# Designing a minibinder against YceD

The target was the large ribosomal RNA subunit accumulation protein YceD from Hydrocarboniphaga.

Target sequence: MSIPQYIKASQSLARGEQYVGDVDPQQLSRVAPDLAGPSPALHVSLGLVRDRVGNWLRGQVQGSLSLTCIRCEQVFAWPLNLDVDLRLVRSDAEAQEVLQDADPYQVEDDRLPLVEVVEDEVLLALPMLPRCQACEQAAADAPEPEPVPAVKADRPNPFAQLMKNESNVLLGQEKPRRK

Starting binder sequence: QPSLKERFRQLLEDAMEELRQFRRESSAEEFRQYVRDFIQFFRQFLPRFGRDAEDRLYLYRLFRYWLRRFRRSFQ

Structure prediction before any mutation:
Amino acid sequence: MSIPQYIKASQSLARGEQYVGDVDPQQLSRVAPDLAGPSPALHVSLGLVRDRVGNWLRGQVQGSLSLTCIRCEQVFAWPLNLDVDLRLVRSDAEAQEVLQDADPYQVEDDRLPLVEVVEDEVLLALPMLPRCQACEQAAADAPEPEPVPAVKADRPNPFAQLMKNESNVLLGQEKPRRK
Amino acid sequence: QPSLKERFRQLLEDAMEELRQFRRESSAEEFRQYVRDFIQFFRQFLPRFGRDAEDRLYLYRLFRYWLRRFRRSFQ
Repeated sequence: MSIPQYIKASQSLARGEQYVGDVDPQQLSRVAPDLAGPSPALHVSLGLVRDRVGNWLRGQVQGSLSLTCIRCEQVFAWPLNLDVDLRLVRSDAEAQEVLQDADPYQVEDDRLPLVEVVEDEVLLALPMLPRCQACEQAAADAPEPEPVPAVKADRPNPFAQLMKNESNVLLGQEKPRRK
Repeated sequence: QPSLKERFRQLLEDAMEELRQFRRESSAEEFRQYVRDFIQFFRQFLPRFGRDAEDRLYLYRLFRYWLRRFRRSFQ
């Protein structure tokens, strides 16, 4: 049993529909390259909820991913239990209004891409340095250098430079005024 | 003078433009890894921003919002 790729948000809210089914992680193109091969299906439950505050997409993504440990290179099951709690918004301006209280998701053209939502949540949760339980325990018990994430050696990461340029300002609570 | 939140929003917008340029210049696998590297740098750097946990939660939500919007821009 799978969930639909897309739904019409207004129709789903009016009908109070729930979407329960399995998602094959190999179908998630931005996740699949991180997998050590076939993984068990993820169990997904998603529903649209209307309340006095607004419209929400709520549910859970549960299961595990087969990942390769960065230390010992053994395949292990990485557990995944994610809550989905997204405030549906119609614009960037509305998103900005709710950021203090909610995690916004913009609905475009009344279309809500459920599988892409699952993919986004999994992508954001993925460990950059996956370690099996044994290697995670060994790292906690002994000092050792952290592995460096793979980067393209002949192309500097411009995000690192952007973050470096802003770090003193963003760390500071006040910026001295200049003429 | 821009607030912390506005400066971070501008940083994310600048980063999204760099992602768009890199997408045009790279293979799909190079781009995927670049996005993963960006997520890692943000997650490592975020605890140093703002004055408190409420600021950091706001910035994390803003980061998540823009990342999801960025993905949809590339189909």

None of these binders was made or assayed, so every structure and binding effect is a prediction.

## p.Arg36Val, p.Arg43Tyr, p.Arg51Asn and p.Arg68Asn

The first mutant replaced four binder arginines. Arg36 had formed a salt bridge with target Asp34, Arg43 had hydrogen-bonded to the target backbone at Leu124 and Leu126, and Arg51 had grazed target Glu174. Arg68 had paired with target Asp103 and Glu121.

Predicted affinity decreased sharply, and the starting design remained the reference. The mutant could not be placed reliably on the target, perhaps because so much charge pairing disappeared at once.

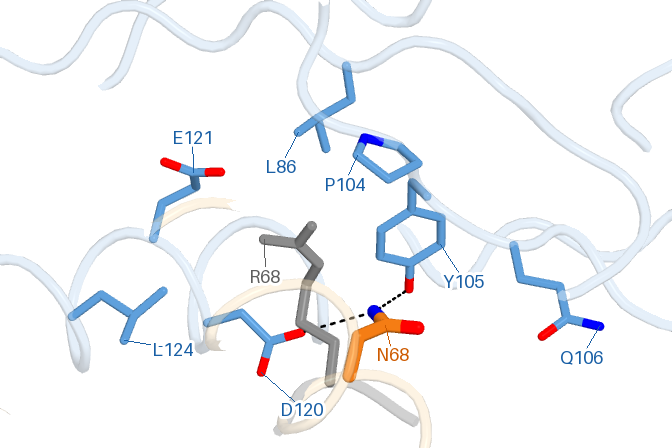
p.Arg68Asn near target Pro104, Tyr105, Asp120 and Glu121, with the old side chain gray, the new one orange and target residues blue. Only one of the repeated predictions is pictured each time, with dashes for its possible hydrogen bonds; only those that persist from model to model count as bonds in the text.

## p.Leu19His and p.Arg61Gly

Binder Leu19 had no lasting target contact, whereas Arg61, in helix 3, hydrogen-bonded to the target backbone at Leu99, Gln100 and Ala102.

Predicted binding was far weaker, with no dependable binding geometry. Glycine cannot replace those side-chain bonds and tends to destabilize helices, making it the likelier cause.

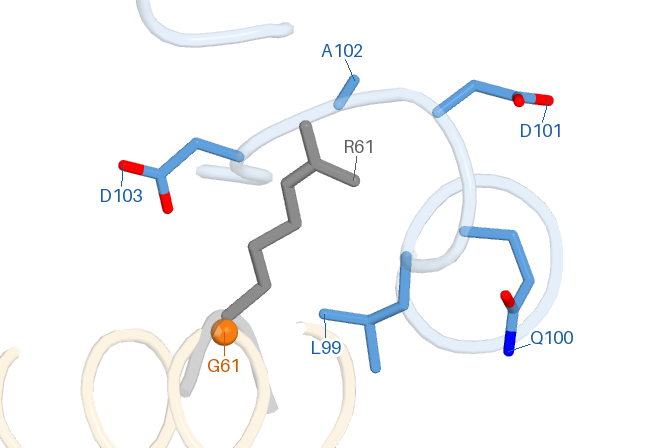
p.Arg61Gly beside target residues Leu99 through Asp103.

## p.Phe38Tyr and p.Tyr65Asp

Binder Phe38 rested against target Phe159. Binder Tyr65 hydrogen-bonded to target Asp92 and Gln106 and lay against Ala95 and Pro104.

This mutant was predicted to bind much more weakly, and its placement was uncertain. Aspartate may have hurt by removing a ring and putting negative charge near target Asp92.

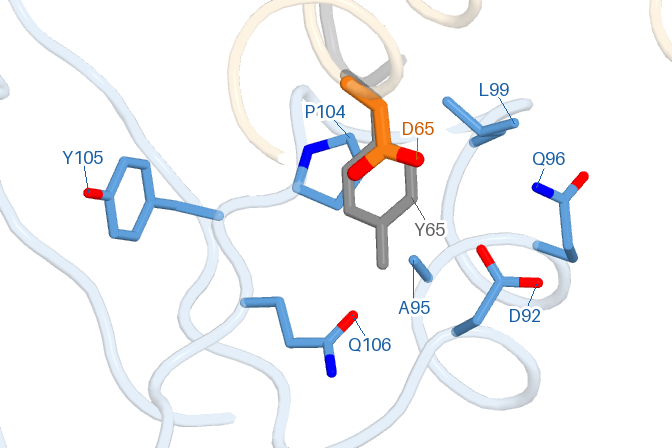
p.Tyr65Asp among target Asp92, Ala95, Pro104 and Gln106.

## p.Asp14Met, p.Phe38Ala, p.Arg48Val and p.Gly50Thr

Besides Phe38's contact with target Phe159, these binder positions offered little: Asp14 brushed target Leu162, while Arg48 and Gly50 skimmed target Leu170.

Predicted affinity was about the same, so the reference stood. Met14 settled against target Leu162, Ala38 still reached target Phe159, and Val48 and Thr50 made no lasting contact. A large ring at position 38 seemed dispensable in this combination.

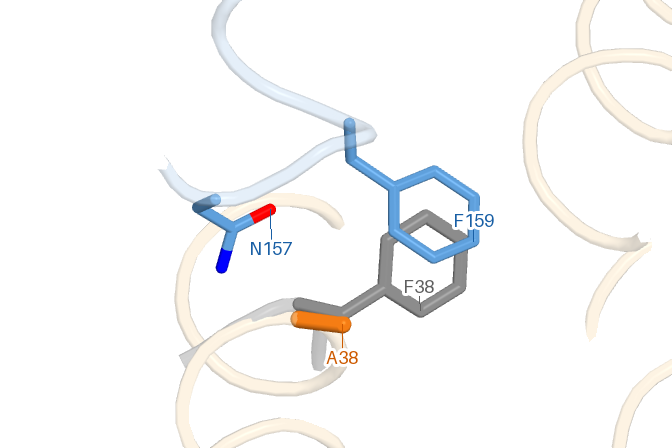
p.Phe38Ala next to target Asn157 and Phe159.

## p.Ala15Phe and p.Arg51His

Binder Ala15, in helix 1, touched target Phe159, and the loop residue Arg51 only just reached target Glu174.

Predicted binding hardly changed, and neither substitution was kept. Phe15 met target Pro158 instead and His51 lost touch, suggesting that the extra bulk merely traded one nonpolar contact for another.

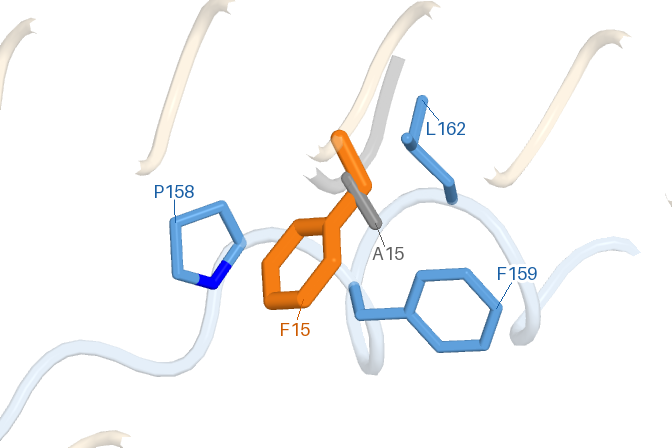
p.Ala15Phe near target Pro158, Phe159 and Leu162.

## p.Arg9Met, p.Glu18Gln, p.Leu19Asn and p.Leu67Ala

Binder Arg9, Glu18 and Leu67 lay against target Gln96, Pro158 and Leu124, respectively, while Leu19 had no regular partner.

Predicted affinity decreased. All four new side chains made only glancing contacts, and binder Glu25 lost its salt bridge to target Arg155. Thinner packing at several sites plausibly added up.

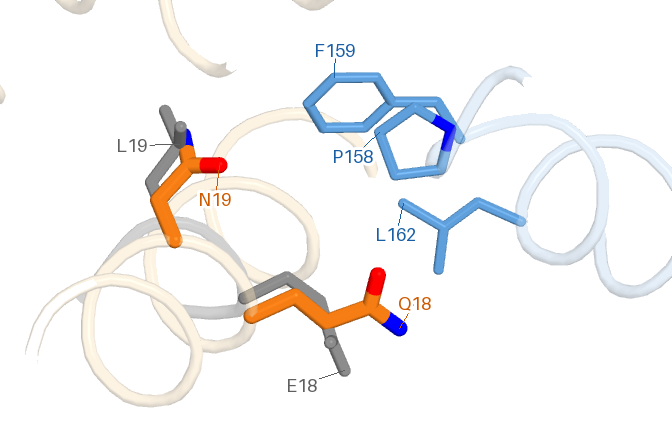
p.Glu18Gln and p.Leu19Asn facing target Pro158, Phe159 and Leu162.

## p.Gln1Arg, p.Lys5Arg, p.Arg43Gln and p.Gln44Leu

Binder Gln1 and Gln44 had no persistent target contacts. Lys5 hydrogen-bonded to target Gln100, and Arg43 to the target backbone at Leu124 and Leu126.

The mutant was predicted to bind more tightly and became the reference, carrying all four substitutions forward. Arg1 stayed free, Arg5 grazed target Gln100, and Gln43 kept the bond to target Leu124. Leu44 gained hydrophobic contact with target Met128 and Val148, an appealing explanation, though it was not tried alone.

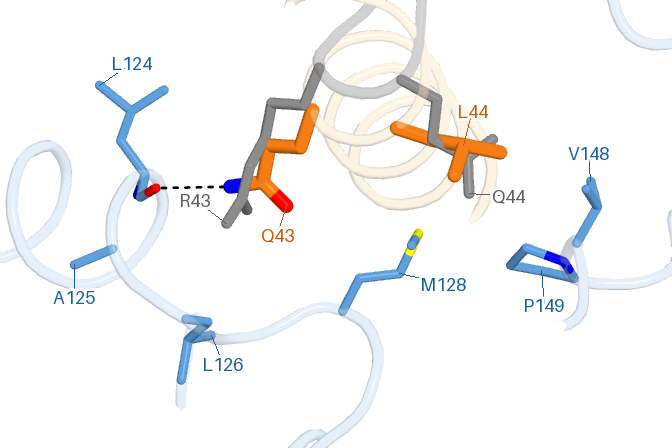
p.Arg43Gln and p.Gln44Leu near target Leu124, Leu126, Met128 and Val148.

## p.Arg1Ala, p.Glu30Gln, p.Arg69Ala and p.Arg72Gln

In the new reference, binder Arg1 and Glu30 were away from the target. Arg69 formed a salt bridge with target Asp92, and Arg72 with target Glu108.

Predicted binding was weaker. Ala69 lost contact, and Gln72 only skimmed target Tyr105, Gln106 and Glu108. Neutralizing helix 3 opposite these acidic residues probably accounted for the decline.

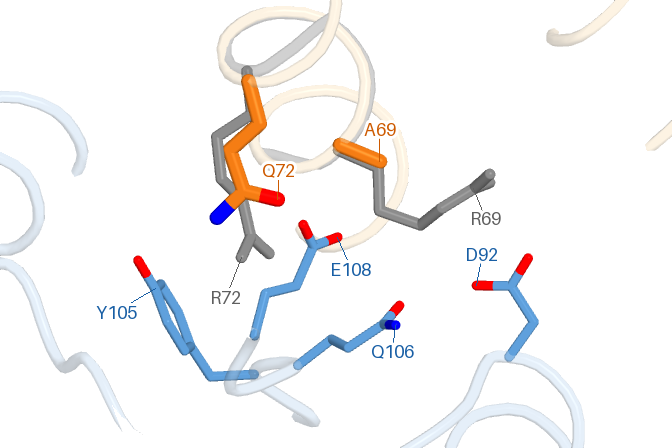
p.Arg72Gln and p.Arg69Ala opposite target Asp92, Tyr105, Gln106 and Glu108.

## p.Arg32Tyr and p.Gln43Glu

In helix 2, binder Arg32 leaned on target Arg30 and Pro33, and Gln43 hydrogen-bonded to the backbone of target Leu124.

The pair decreased predicted affinity. Tyr32 kept its neighbors and added a bond to the backbone of target Arg30, but Glu43 lost its hydrogen bond. A carboxylate cannot donate to a backbone carbonyl, and added negative charge may suit this acidic target poorly.

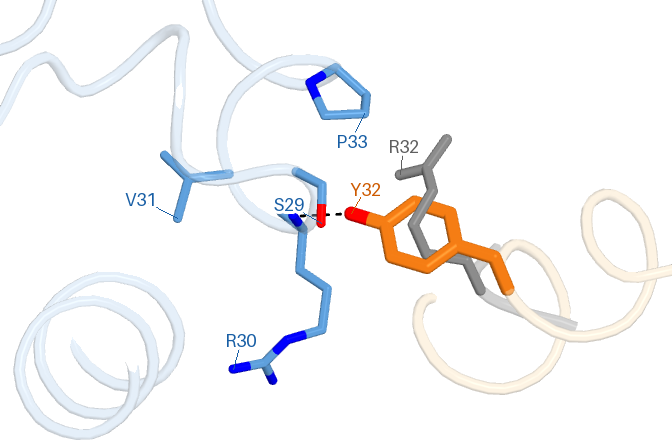
p.Arg32Tyr beside target Arg30 and Pro33.

## p.Phe38Gln and p.Leu62Pro

Binder Phe38 contacted target Phe159, and Leu62, within helix 3, contacted target Leu99.

This mutant was predicted to bind more weakly. Gln38 only brushed target Asn157. Pro62 still met target Leu99, but binder Tyr58 no longer did. Proline may have distorted the helix, or polar glutamine may have suited the Phe159 patch less than alanine had.

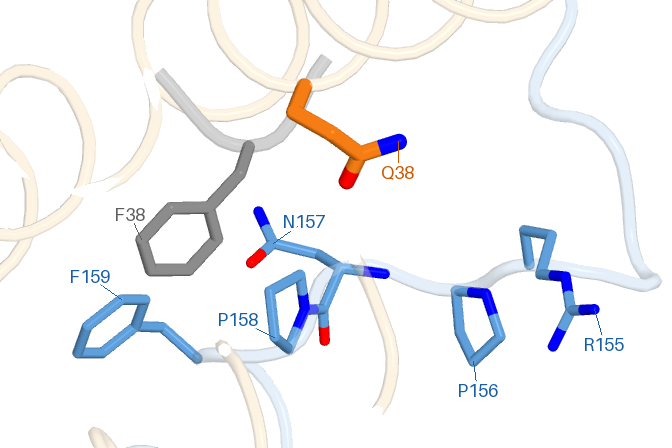
p.Phe38Gln near target Asn157, Pro158 and Phe159.

## p.Arg5Met and p.Arg36His

Binder Arg5 made slight contact with target Gln100, while Arg36 formed a salt bridge with target Asp34.

A large decrease in predicted affinity followed. Met5 had no partner, and His36 scarcely reached target Asp34. Histidine is shorter and mostly neutral, so the lost salt bridge was the likelier cause, consistent with the earlier mutant containing Val36.

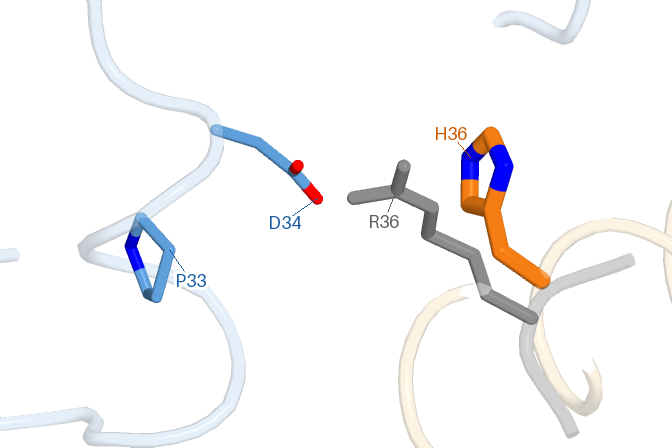
p.Arg36His beside target Pro33 and Asp34.

## p.Leu67Tyr and p.Phe74Ile

In helix 3, binder Leu67 sat against target Leu124, and Phe74 had no stable target contact.

Predicted binding was stronger, and both substitutions entered the reference. Tyr67 covered target Leu123 and Leu124 and hydrogen-bonded to target Arg30, while Ile74 remained uninvolved. Tyrosine probably helped by offering a broad ring to the leucines and a polar tip to the arginine.

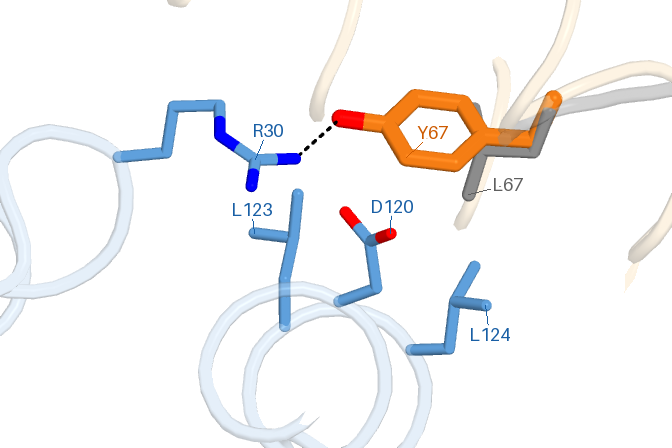
p.Leu67Tyr among target Arg30, Asp120, Leu123 and Leu124.

## p.Phe22Leu and p.Phe49Trp

Binder Phe22 had no consistent partner in this reference, and the loop residue Phe49 touched target Leu170.

Predicted affinity stayed roughly level, leaving the reference in place. Leu22 reached target Pro158, and Trp49 spanned target Met163 and Leu170. The contacts did not explain why this added packing brought no gain.

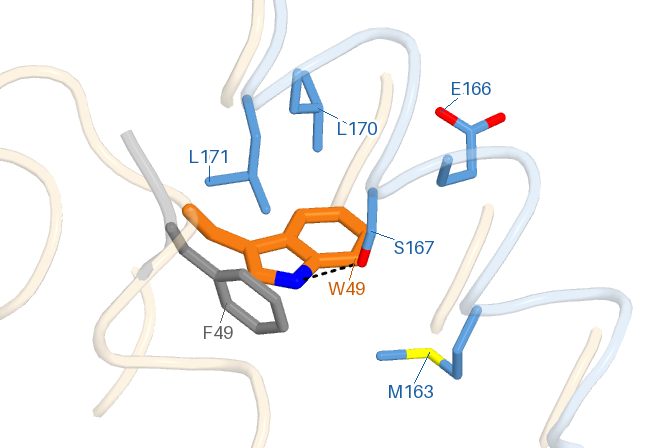
p.Phe49Trp near target Met163, Leu170 and Leu171.

## p.Arg7Lys, p.Arg9His, p.Gln43Ile and p.Tyr65His

Binder Arg7 paired with target Glu166. Arg9 hydrogen-bonded to target Gln96, Gln43 to the backbone of target Leu124, and Tyr65 to target Asp92 and Gln106.

The mutant was predicted to bind about as tightly and was not adopted. Lys7 met target Val169, His9 grazed target Gln96, and Ile43 lay against target Leu124. His65 retained the bond to target Asp92 and the packing on Ala95 and Pro104, suggesting that a polar ring could serve where aspartate apparently could not.

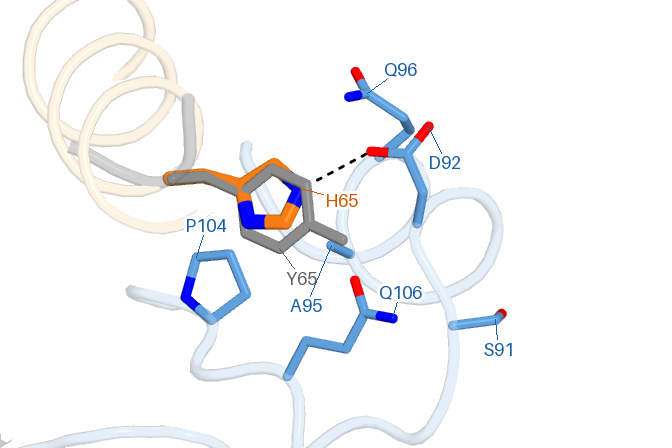
p.Tyr65His among target Asp92, Ala95, Pro104 and Gln106.

## p.Ile39Met and p.Phe49Thr

Binder Ile39 nestled against target Leu123 and Leu124, and Phe49 against target Leu170.

Predicted binding was essentially unchanged, and the reference was retained. Met39 shifted to target Met128, while Thr49 still touched target Leu170. With both tryptophan and threonine tolerated, size seemed to matter little at position 49.

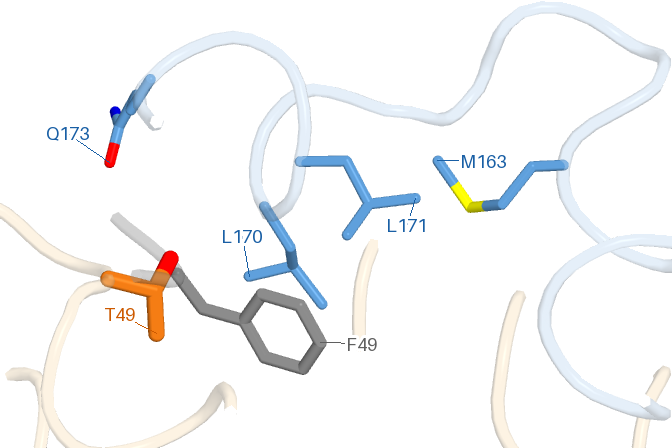
p.Phe49Thr near target Met163, Leu170 and Leu171.

## p.Arg7Phe and p.Arg68Asn

Binder Arg7 formed a salt bridge with target Glu166. Arg68 bridged target Asp103 and Glu121, bonded to the backbone of Pro104, and touched Tyr105 and Asp120.

Predicted affinity decreased. Phe7 found target Leu170, and Asn68 kept only the contact with target Tyr105. Since the mutant with Lys7 had lost the Glu166 bridge without evident cost, dismantling the Arg68 network was the more probable cause.

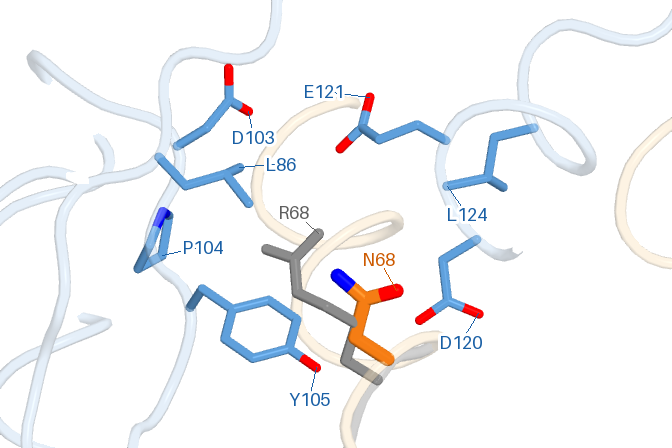
p.Arg68Asn among target Asp103, Pro104, Tyr105, Asp120 and Glu121.

## What the predictions favor against YceD

The best design combined p.Gln1Arg, p.Lys5Arg, p.Arg43Gln, p.Gln44Leu, p.Leu67Tyr and p.Phe74Ile. It had a confidently modelled interface and was predicted to bind far more tightly than the starting binder.

Final binder sequence: RPSLRERFRQLLEDAMEELRQFRRESSAEEFRQYVRDFIQFFQLFLPRFGRDAEDRLYLYRLFRYWYRRFRRSIQ

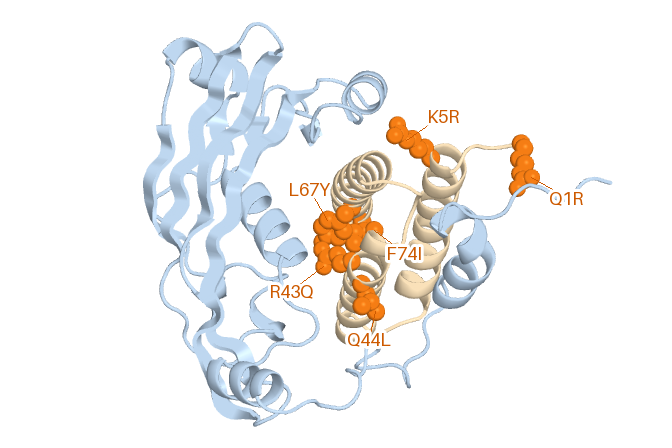
The final complex, with the target pale blue, the binder pale orange and side chains that differ from the start as orange spheres.

Every mutant combined substitutions, so individual roles are inferred. The predictions favor long, positive side chains facing the target's acids: binder Arg36 at target Asp34, Arg64 and Arg68 at target Asp103 and Glu121, Arg71 at target Glu116 and Asp120, and Arg72 at target Glu108. They also favor binder Arg61 bonding to the target backbone around Gln100, and a hydrogen-bonding ring at binder position 65 beside target Asp92.

The target's hydrophobic patch at Leu123, Leu124 and Met128 appears to suit nonpolar side chains at binder positions 39 and 44, tyrosine at 67, and an uncharged residue at 43. Extra bulk at binder positions 15 and 49 offered no evident benefit. The predictions argue against removing the key arginines, placing acids at binder positions 43 or 65, and putting glycine or proline inside helix 3.